# Recognition of HypA by a helix, a loop and a strand

An arginine at the end of a helix is the landmark of this site on hydrogenase maturation factor HypA from Streptosporangiales. A 75-residue minibinder surrounds it with its first helix, the following loop and its sheet, while its first strand pairs with a target strand. The structures and binding effects described here are inferred by computation, not observed.

Target sequence: MHEFGIAEAVLDAVERRAEGRRVERVRVRAGALLRITGPALEQAFSLVSPGTVAEGAAVDLTVVPVRLTCSSCGGDEETTDALAVCGGCGSTDVDLRGGDELVLESIQMEGATHVPGNSRRDRGDPAGPH

Starting binder: NLPDDYEQAFRAMLSAILDASPPSRPEYLTITIRIRPRRLSDGSYEFTQEGTLEEYDENGNRTVYRVSRTIRFRQ

Predicted complex (target, then binder):
Amino acid sequence: MHEFGIAEAVLDAVERRAEGRRVERVRVRAGALLRITGPALEQAFSLVSPGTVAEGAAVDLTVVPVRLTCSSCGGDEETTDALAVCGGCGSTDVDLRGGDELVLESIQMEGATHVPGNSRRDRGDPAGPH
Amino acid sequence: NLPDDYEQAFRAMLSAILDASPPSRPEYLTITIRIRPRRLSDGSYEFTQEGTLEEYDENGNRTVYRVSRTIRFRQ
Repeated sequence: MHEFGIAEAVLDAVERRAEGRRVERVRVRAGALLRITGPALEQAFSLVSPGTVAEGAAVDLTVVPVRLTCSSCGGDEETTDALAVCGGCGSTDVDLRGGDELVLESIQMEGATHVPGNSRRDRGDPAGPH
Repeated sequence: NLPDDYEQAFRAMLSAILDASPPSRPEYLTITIRIRPRRLSDGSYEFTQEGTLEEYDENGNRTVYRVSRTIRFRQ
């Protein structure tokens, strides 16, 4: 469900800026607590994008782990499963930190000459590598 | 519920930042939206939202637009 709404919102943003250009790639970063999966987001996008400038675009999702501290066993872990359950002992007495952001990280149009690389760049300017 | 409120907040903020920025034809763009809920005393939620749009044109020129808003959904 949530993946369809997100895919539709992204498509609307794309159409407002593409001006007829084909979209090659969309990258999203989502906190694990939002329970969004890459396959589901890719599927949702493939269902809403036919006939649009985003048809056939690559869709990448990075899931940001949530930090979990267990009050029962003292465990401290990072998890992407979005379950509020300690992986070590199965307790639900846990404290969760982070994993609650949703970021539309990038939209890449066809023919773009400024493409961010895989490695990090200066924080002030996400210029792509030469 | 809270997950549906997050989706609605995300959709609203994405629209708001695109509406606030002038029409443009960027070659590449990045939109960052952060949404932080706060529970109010009456049980409703207030969402503090921050959005940044970075656009790059064919010459590599960068333009940045920022929007901040607070929105409340009734339960």

The landmark is target Arg17. All substitutions are in the binder, and each variant is compared with the reference, the best design up to that point.

## 1. Positions 28, 29 and 33

The variant changes tyrosine 28 to serine, leucine 29 to phenylalanine and isoleucine 33 to leucine. On the target, Tyr28 meets Pro116, Leu29 meets Arg17 and Ile107, and Ile33 grazes Leu102 and Val103.

The predicted affinity roughly equals that of the reference, which stays. A backbone hydrogen bond to target Ile107 disappears while Leu33 forms one to target Leu102, so loss and gain may cancel.

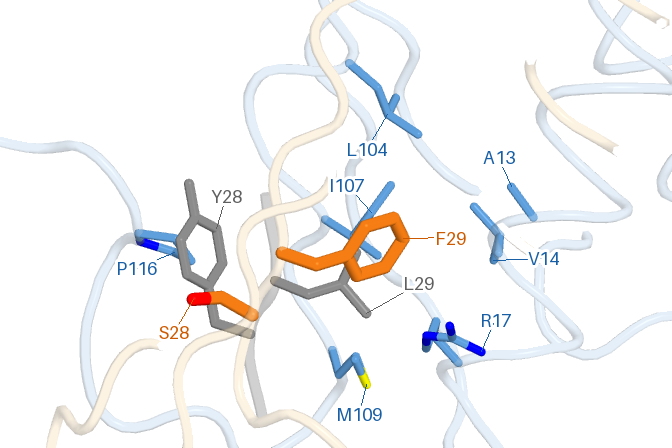
Leucine 29 to phenylalanine and tyrosine 28 to serine, old side chains gray and new ones orange, with target Arg17, Ile107 and Pro116 in blue. The close-ups each come from a single predicted structure, whose polar contacts are dashed; the description keeps to bonds found in a majority of the models.

## 2. Positions 11, 15, 28 and 29

The substitutions are arginine 11 to histidine, serine 15 to aspartate, tyrosine 28 to glutamate and leucine 29 to proline. Arg11 forms a salt bridge with target Glu8, Ser15 grazes target Arg16, and Leu29 pairs with the backbone of target Ile107.

Predicted binding turns sharply downward, and no reliable complex emerges. Proline lacks the amide hydrogen used in strand pairing and histidine is a poor salt-bridge partner, so either could contribute.

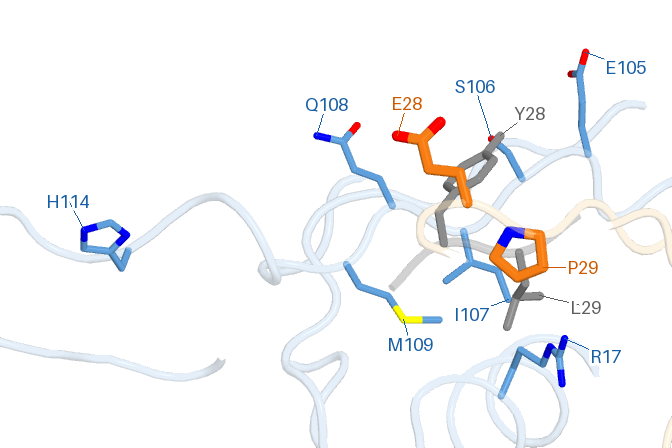
Leucine 29 to proline and tyrosine 28 to glutamate, with target Arg17, Ser106 and Ile107.

## 3. Positions 3, 15, 18 and 34

This variant takes proline 3 to alanine, serine 15 to alanine, leucine 18 to phenylalanine and arginine 34 to proline. Leu18 rests against target Ala13, Arg16 and Arg17, while Arg34 pairs with target Glu101.

The modelled binder grips about the same, and the reference stands. Phe18 keeps leucine's partners and Ala3 meets target His2, perhaps offsetting the lost salt bridge.

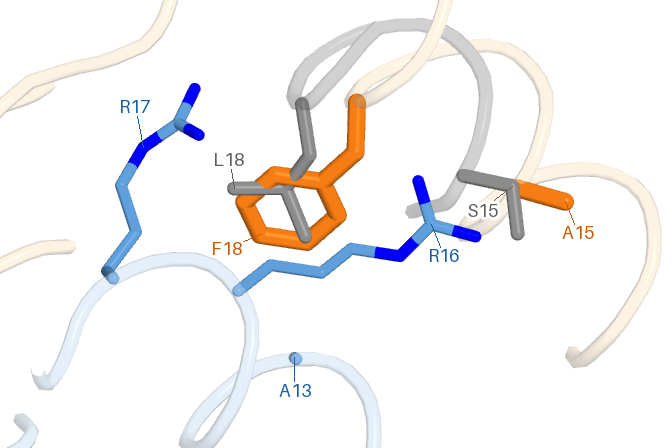
Leucine 18 to phenylalanine and serine 15 to alanine, with target Ala13, Arg16 and Arg17.

## 4. Positions 3, 5 and 6

Early in the helix, the substitutions are proline 3 to glutamine, aspartate 5 to leucine and tyrosine 6 to arginine. Only Tyr6 has a substantial contact, with target Leu34.

The target is expected to be bound better, making this the new reference. The binder shifts, and its Glu7 gains a hydrogen bond to the backbone of target Gly5. The new side chains hardly reach the target, so the benefit may be indirect.

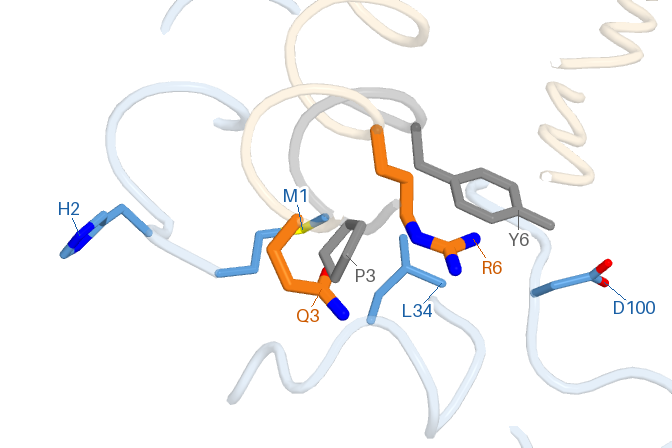
Tyrosine 6 to arginine and proline 3 to glutamine, with target His2, Leu34 and Asp100.

## 5. Positions 12, 28, 35 and 63

The variant combines alanine 12 to serine, tyrosine 28 to serine, isoleucine 35 to valine and threonine 63 to serine. Tyr28 now lies against target Ser106, and Ile35 skims target Asp100.

The change helps predicted binding, and all four substitutions carry forward. Val35 still skims Asp100 and the serines make no lasting contact, leaving the gain unexplained.

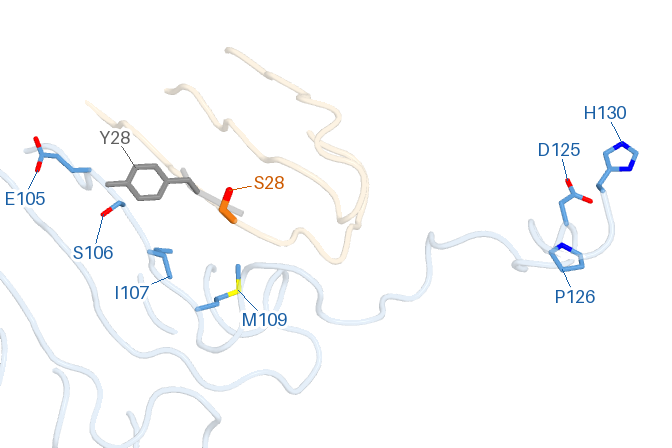
Tyrosine 28 to serine, with target Glu105, Ser106 and Ile107.

## 6. Position 25

The sole substitution is arginine 25 to proline, in the loop. Arg25 lies along target Glu19 and Arg21, despite sharing the latter's charge.

The computed affinity trails that of the reference. Pro25 scarcely reaches either residue, and binder Ser24 loses its hydrogen bond to target Arg17. A long side chain probably supplies useful packing here, though proline may also constrain the loop.

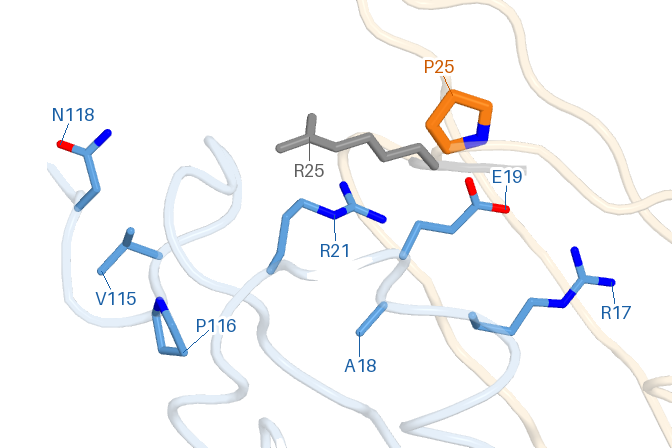
Arginine 25 to proline, with target Arg17, Glu19 and Arg21.

## 7. Positions 3, 15, 30 and 49

The substitutions are glutamine 3 to phenylalanine, serine 15 to aspartate, threonine 30 to isoleucine and glutamine 49 to alanine. Gln3 touches target Met1 and hydrogen-bonds to the backbone of target Leu34, while Thr30 meets target Glu105.

Predicted binding moves downward. Phe3 contacts target Arg35, Ile30 keeps its partner, and Asp15 gains a salt bridge with target Arg16. The loss of hydrogen bonds, from Gln3 and between binder Pro22 and target Arg17, may outweigh that new pair.

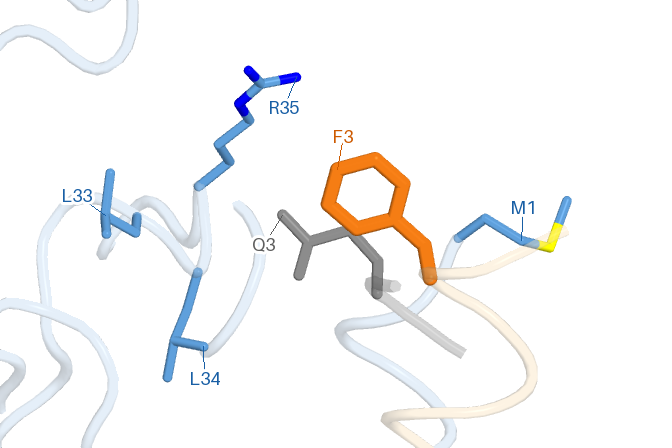
Glutamine 3 to phenylalanine, with target Met1, Leu34 and Arg35.

## 8. Positions 25, 30, 35 and 37

Arginine 25 to proline comes with threonine 30 to serine, valine 35 to isoleucine and proline 37 to alanine. The main existing contacts are Arg25 with target Glu19 and Arg21, and Thr30 with target Glu105.

This binder is predicted to grip far worse. Ser30 bonds to the Glu105 backbone, but position 25 loses its packing, and binder Ser21 and Ser24 both release target Arg17. Proline probably explains part of the decline, as variant 6 suggests.

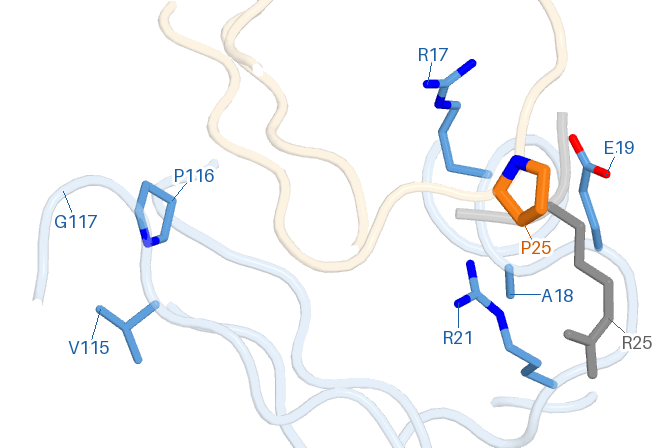
Arginine 25 to proline, with target Arg17, Ala18, Glu19 and Arg21.

## 9. Positions 6, 24, 33 and 35

The variant changes arginine 6 to lysine, serine 24 to alanine, isoleucine 33 to histidine and valine 35 to alanine. Their respective target partners are Leu34, Arg17 and, more faintly, Leu102 and Asp100.

The target is expected to be bound less well. His33 pairs with the Leu102 backbone, but the other three positions lose contact or loosen, and binder Leu14 leaves target Ala13. Several small losses may add up.

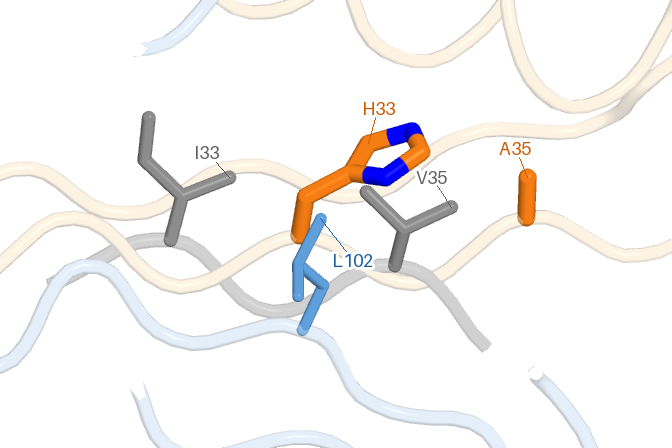
Isoleucine 33 to histidine and valine 35 to alanine, with target Leu102.

## 10. Position 10

The single substitution is phenylalanine 10 to leucine. Phe10 projects from the helix onto target Leu102.

The change helps computed binding and enters the reference. Leu10 settles against target Ile6, as does binder Glu7. The smaller, branched side chain plausibly fits better between the helices while keeping the contact hydrophobic.

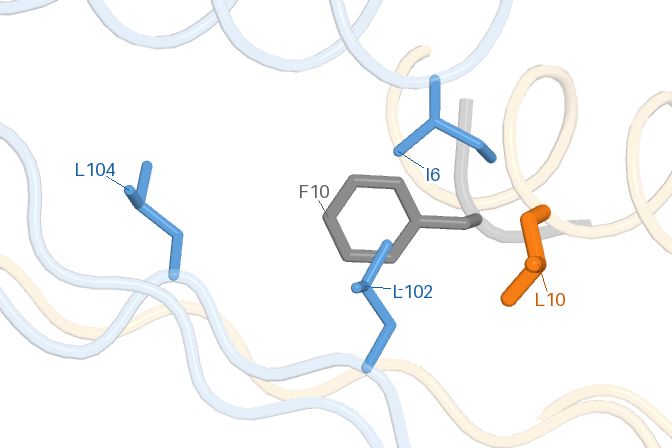
Phenylalanine 10 to leucine, with target Ile6, Leu102 and Leu104.

## 11. Positions 3, 19, 24 and 25

The substitutions are glutamine 3 to leucine, aspartate 19 to glutamate, serine 24 to arginine and arginine 25 to tryptophan. On the target, Asp19 pairs with Arg16, Ser24 bonds to Arg17, and Arg25 covers Glu19 and Arg21.

The predicted affinity falls far behind that of the reference. The binder shifts, with Arg24 bonding through its backbone to target Glu19 and Trp25 meeting target Arg21. Salt bridges from binder positions 19 and 27 to target Arg16 and Arg21 vanish, a likely part of the cost.

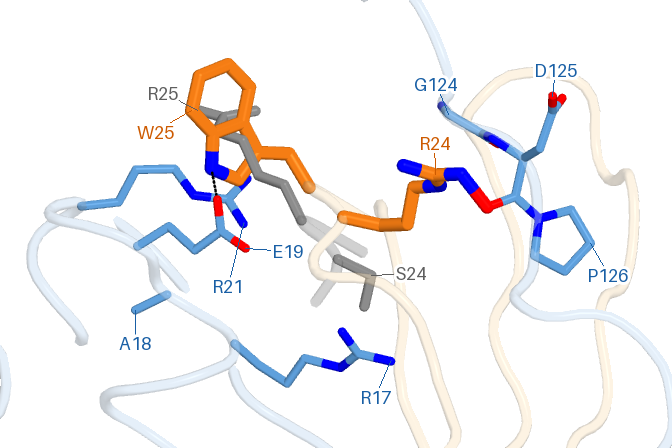
Arginine 25 to tryptophan and serine 24 to arginine, with target Arg17, Glu19 and Arg21.

## 12. Positions 25, 26, 31 and 34

This variant takes arginine 25 to lysine, proline 26 to arginine, isoleucine 31 to tyrosine and arginine 34 to tyrosine. Both loop residues engage target Arg21, Ile31 packs and pairs with target Leu104, and Arg34 bridges to target Glu101.

Computed binding heads steeply downward, with no dependable arrangement to inspect. Tyrosine may crowd the strand interface, and removing proline may loosen the loop, but neither effect is isolated.

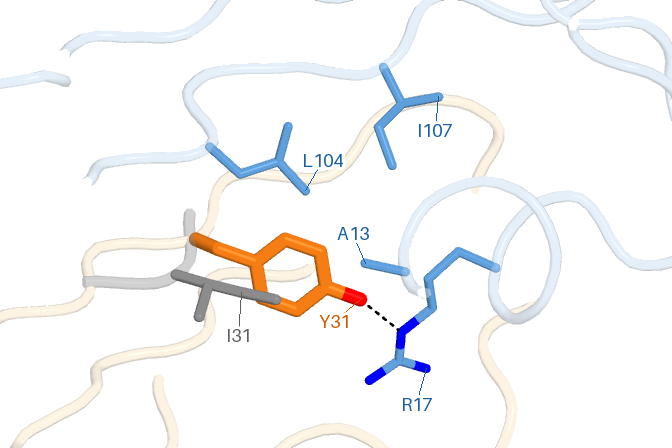
Isoleucine 31 to tyrosine, with target Ala13, Leu104 and Ile107.

## 13. Positions 6, 24, 35 and 36

The variant combines arginine 6 to valine, serine 24 to glutamine, valine 35 to lysine and arginine 36 to lysine. Arg6 leans on target Leu34, Ser24 bonds to target Arg17, and the other two brush target Asp100.

The modelled binder grips far worse and cannot be placed with confidence. Valine's low helix propensity might matter, but there are no contacts to establish a cause.

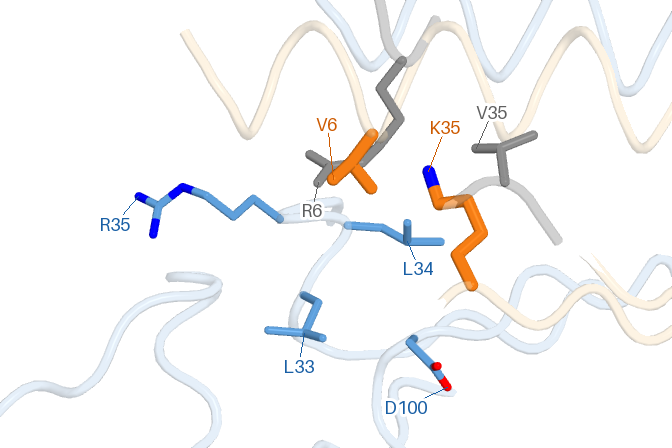
Arginine 6 to valine and valine 35 to lysine, with target Leu34, Arg35 and Asp100.

## 14. Positions 21, 29, 33 and 68

The substitutions are serine 21 to alanine, leucine 29 to phenylalanine, isoleucine 33 to leucine and serine 68 to arginine. Ser21 and Leu29 contact target Arg17, Ile33 pairs with target Leu102, and Ser68 has no steady partner.

The target is predicted to be bound more weakly. Phe29 and Leu33 add packing against the target strand, while binder Ala21, Pro22 and Ser24 are left without hydrogen bonds to Arg17. The extra packing may come at the loop's expense.

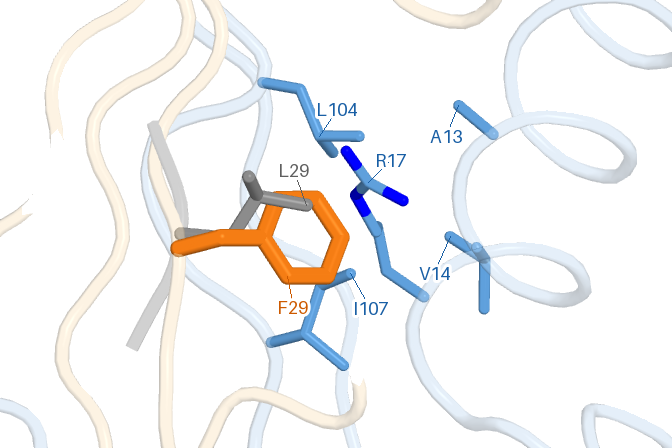
Leucine 29 to phenylalanine, with target Arg17, Leu104 and Ile107.

## 15. Positions 8, 21, 51 and 74

The variant changes glutamine 8 to arginine, serine 21 to alanine, glycine 51 to alanine and arginine 74 to proline. Only Ser21 engages the target, through a hydrogen bond to Arg17.

The combination helps predicted binding and becomes the reference. Contacts do not explain why, since binder positions 21 and 24 both lose their bonds to Arg17. Those two bonds appear dispensable here, while the one from binder Pro22 survives.

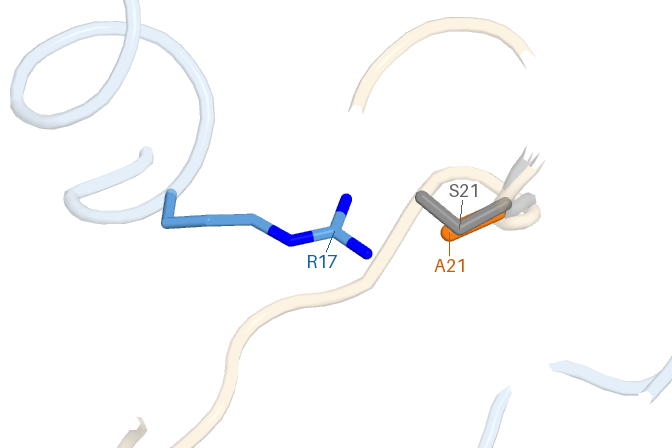
Serine 21 to alanine beside target Arg17, with the old binder overlaid on the new pose.

## 16. Positions 68, 70 and 71

In the third strand, the substitutions are serine 68 to threonine, threonine 70 to isoleucine and isoleucine 71 to leucine. None of these positions steadily touches the target.

The computed affinity about equals that of the reference, which is kept. Binder Arg34 gains a salt bridge with target Glu101, but the new residues stay off the interface, probably explaining their small effect.

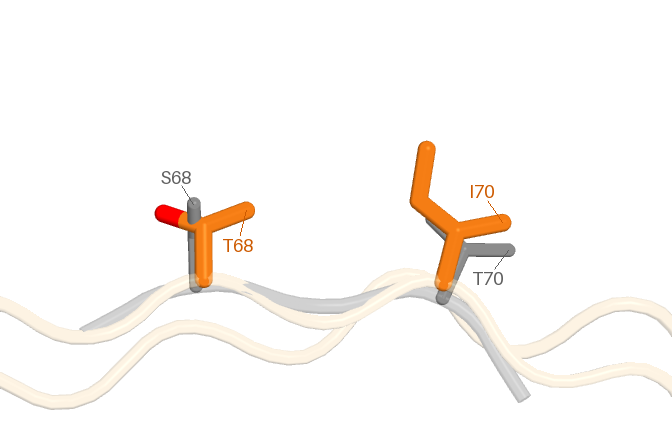
Serine 68 to threonine and threonine 70 to isoleucine, with no target residue near enough to draw.

## 17. Position 13

The substitution is methionine 13 to threonine, at a helix position without a lasting target contact.

Predicted binding moves in neither direction, and the reference remains. Thr13 also makes no steady contact. Binder Ile33 gains packing with target Leu102 while binder Glu27 loses its salt bridge to target Arg21, possibly an even exchange.

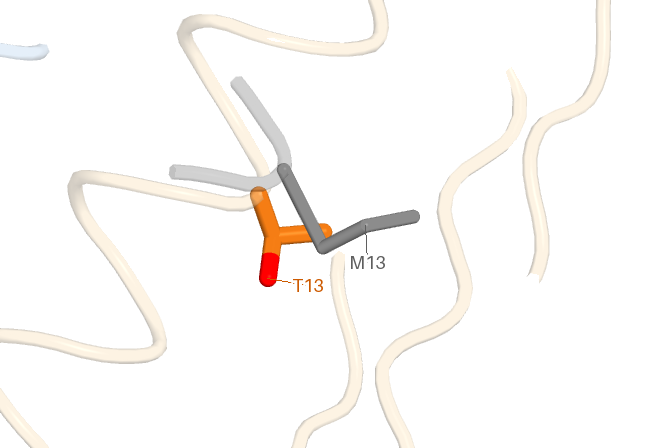
Methionine 13 to threonine, with no target residue near enough to draw.

## What the site asks of a binder

The best design is variant 15, which accumulates the substitutions of variants 4, 5, 10 and 15. It is predicted to bind far better than the start, through a confidently modelled interface.

Final binder: NLQDLRERALRSMLSAILDAAPPSRPESLTITIRVRPRRLSDGSYEFTQEATLEEYDENGNRSVYRVSRTIRFPQ

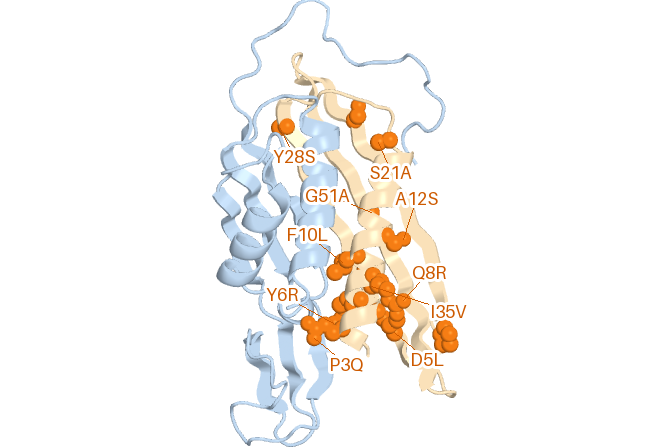
The final complex, target pale blue and binder pale orange, with side chains that differ from the start as orange spheres.

On the binder's helix, the predictions favor hydrophobic residues at 10, 14 and 18, facing target Ile6, Ala9 and Ala13. Leucine at 10 is the only gain traced to one substitution. Alongside them, binder Arg11 and Asp19 complement target Glu8 and Arg16, while Gln3 and Arg6 meet target residues 33 to 35.

In the loop, the favored design keeps the long Arg25 against target Glu19 and Arg21. It holds target Arg17 with the Pro22 backbone, packing from Pro26 and Leu29, and the charge of Glu55. On the strand, aliphatic Ile31 and Ile33 pair through their backbones with target Leu104 and Leu102.

The predictions argue directly against proline at 25. Proline at 29, tyrosine at 31 and disruption of the helix's salt bridges also warrant caution, although each appears only alongside other substitutions. Overall, they favor keeping helix, loop and strand seated together over adding one contact at the cost of others.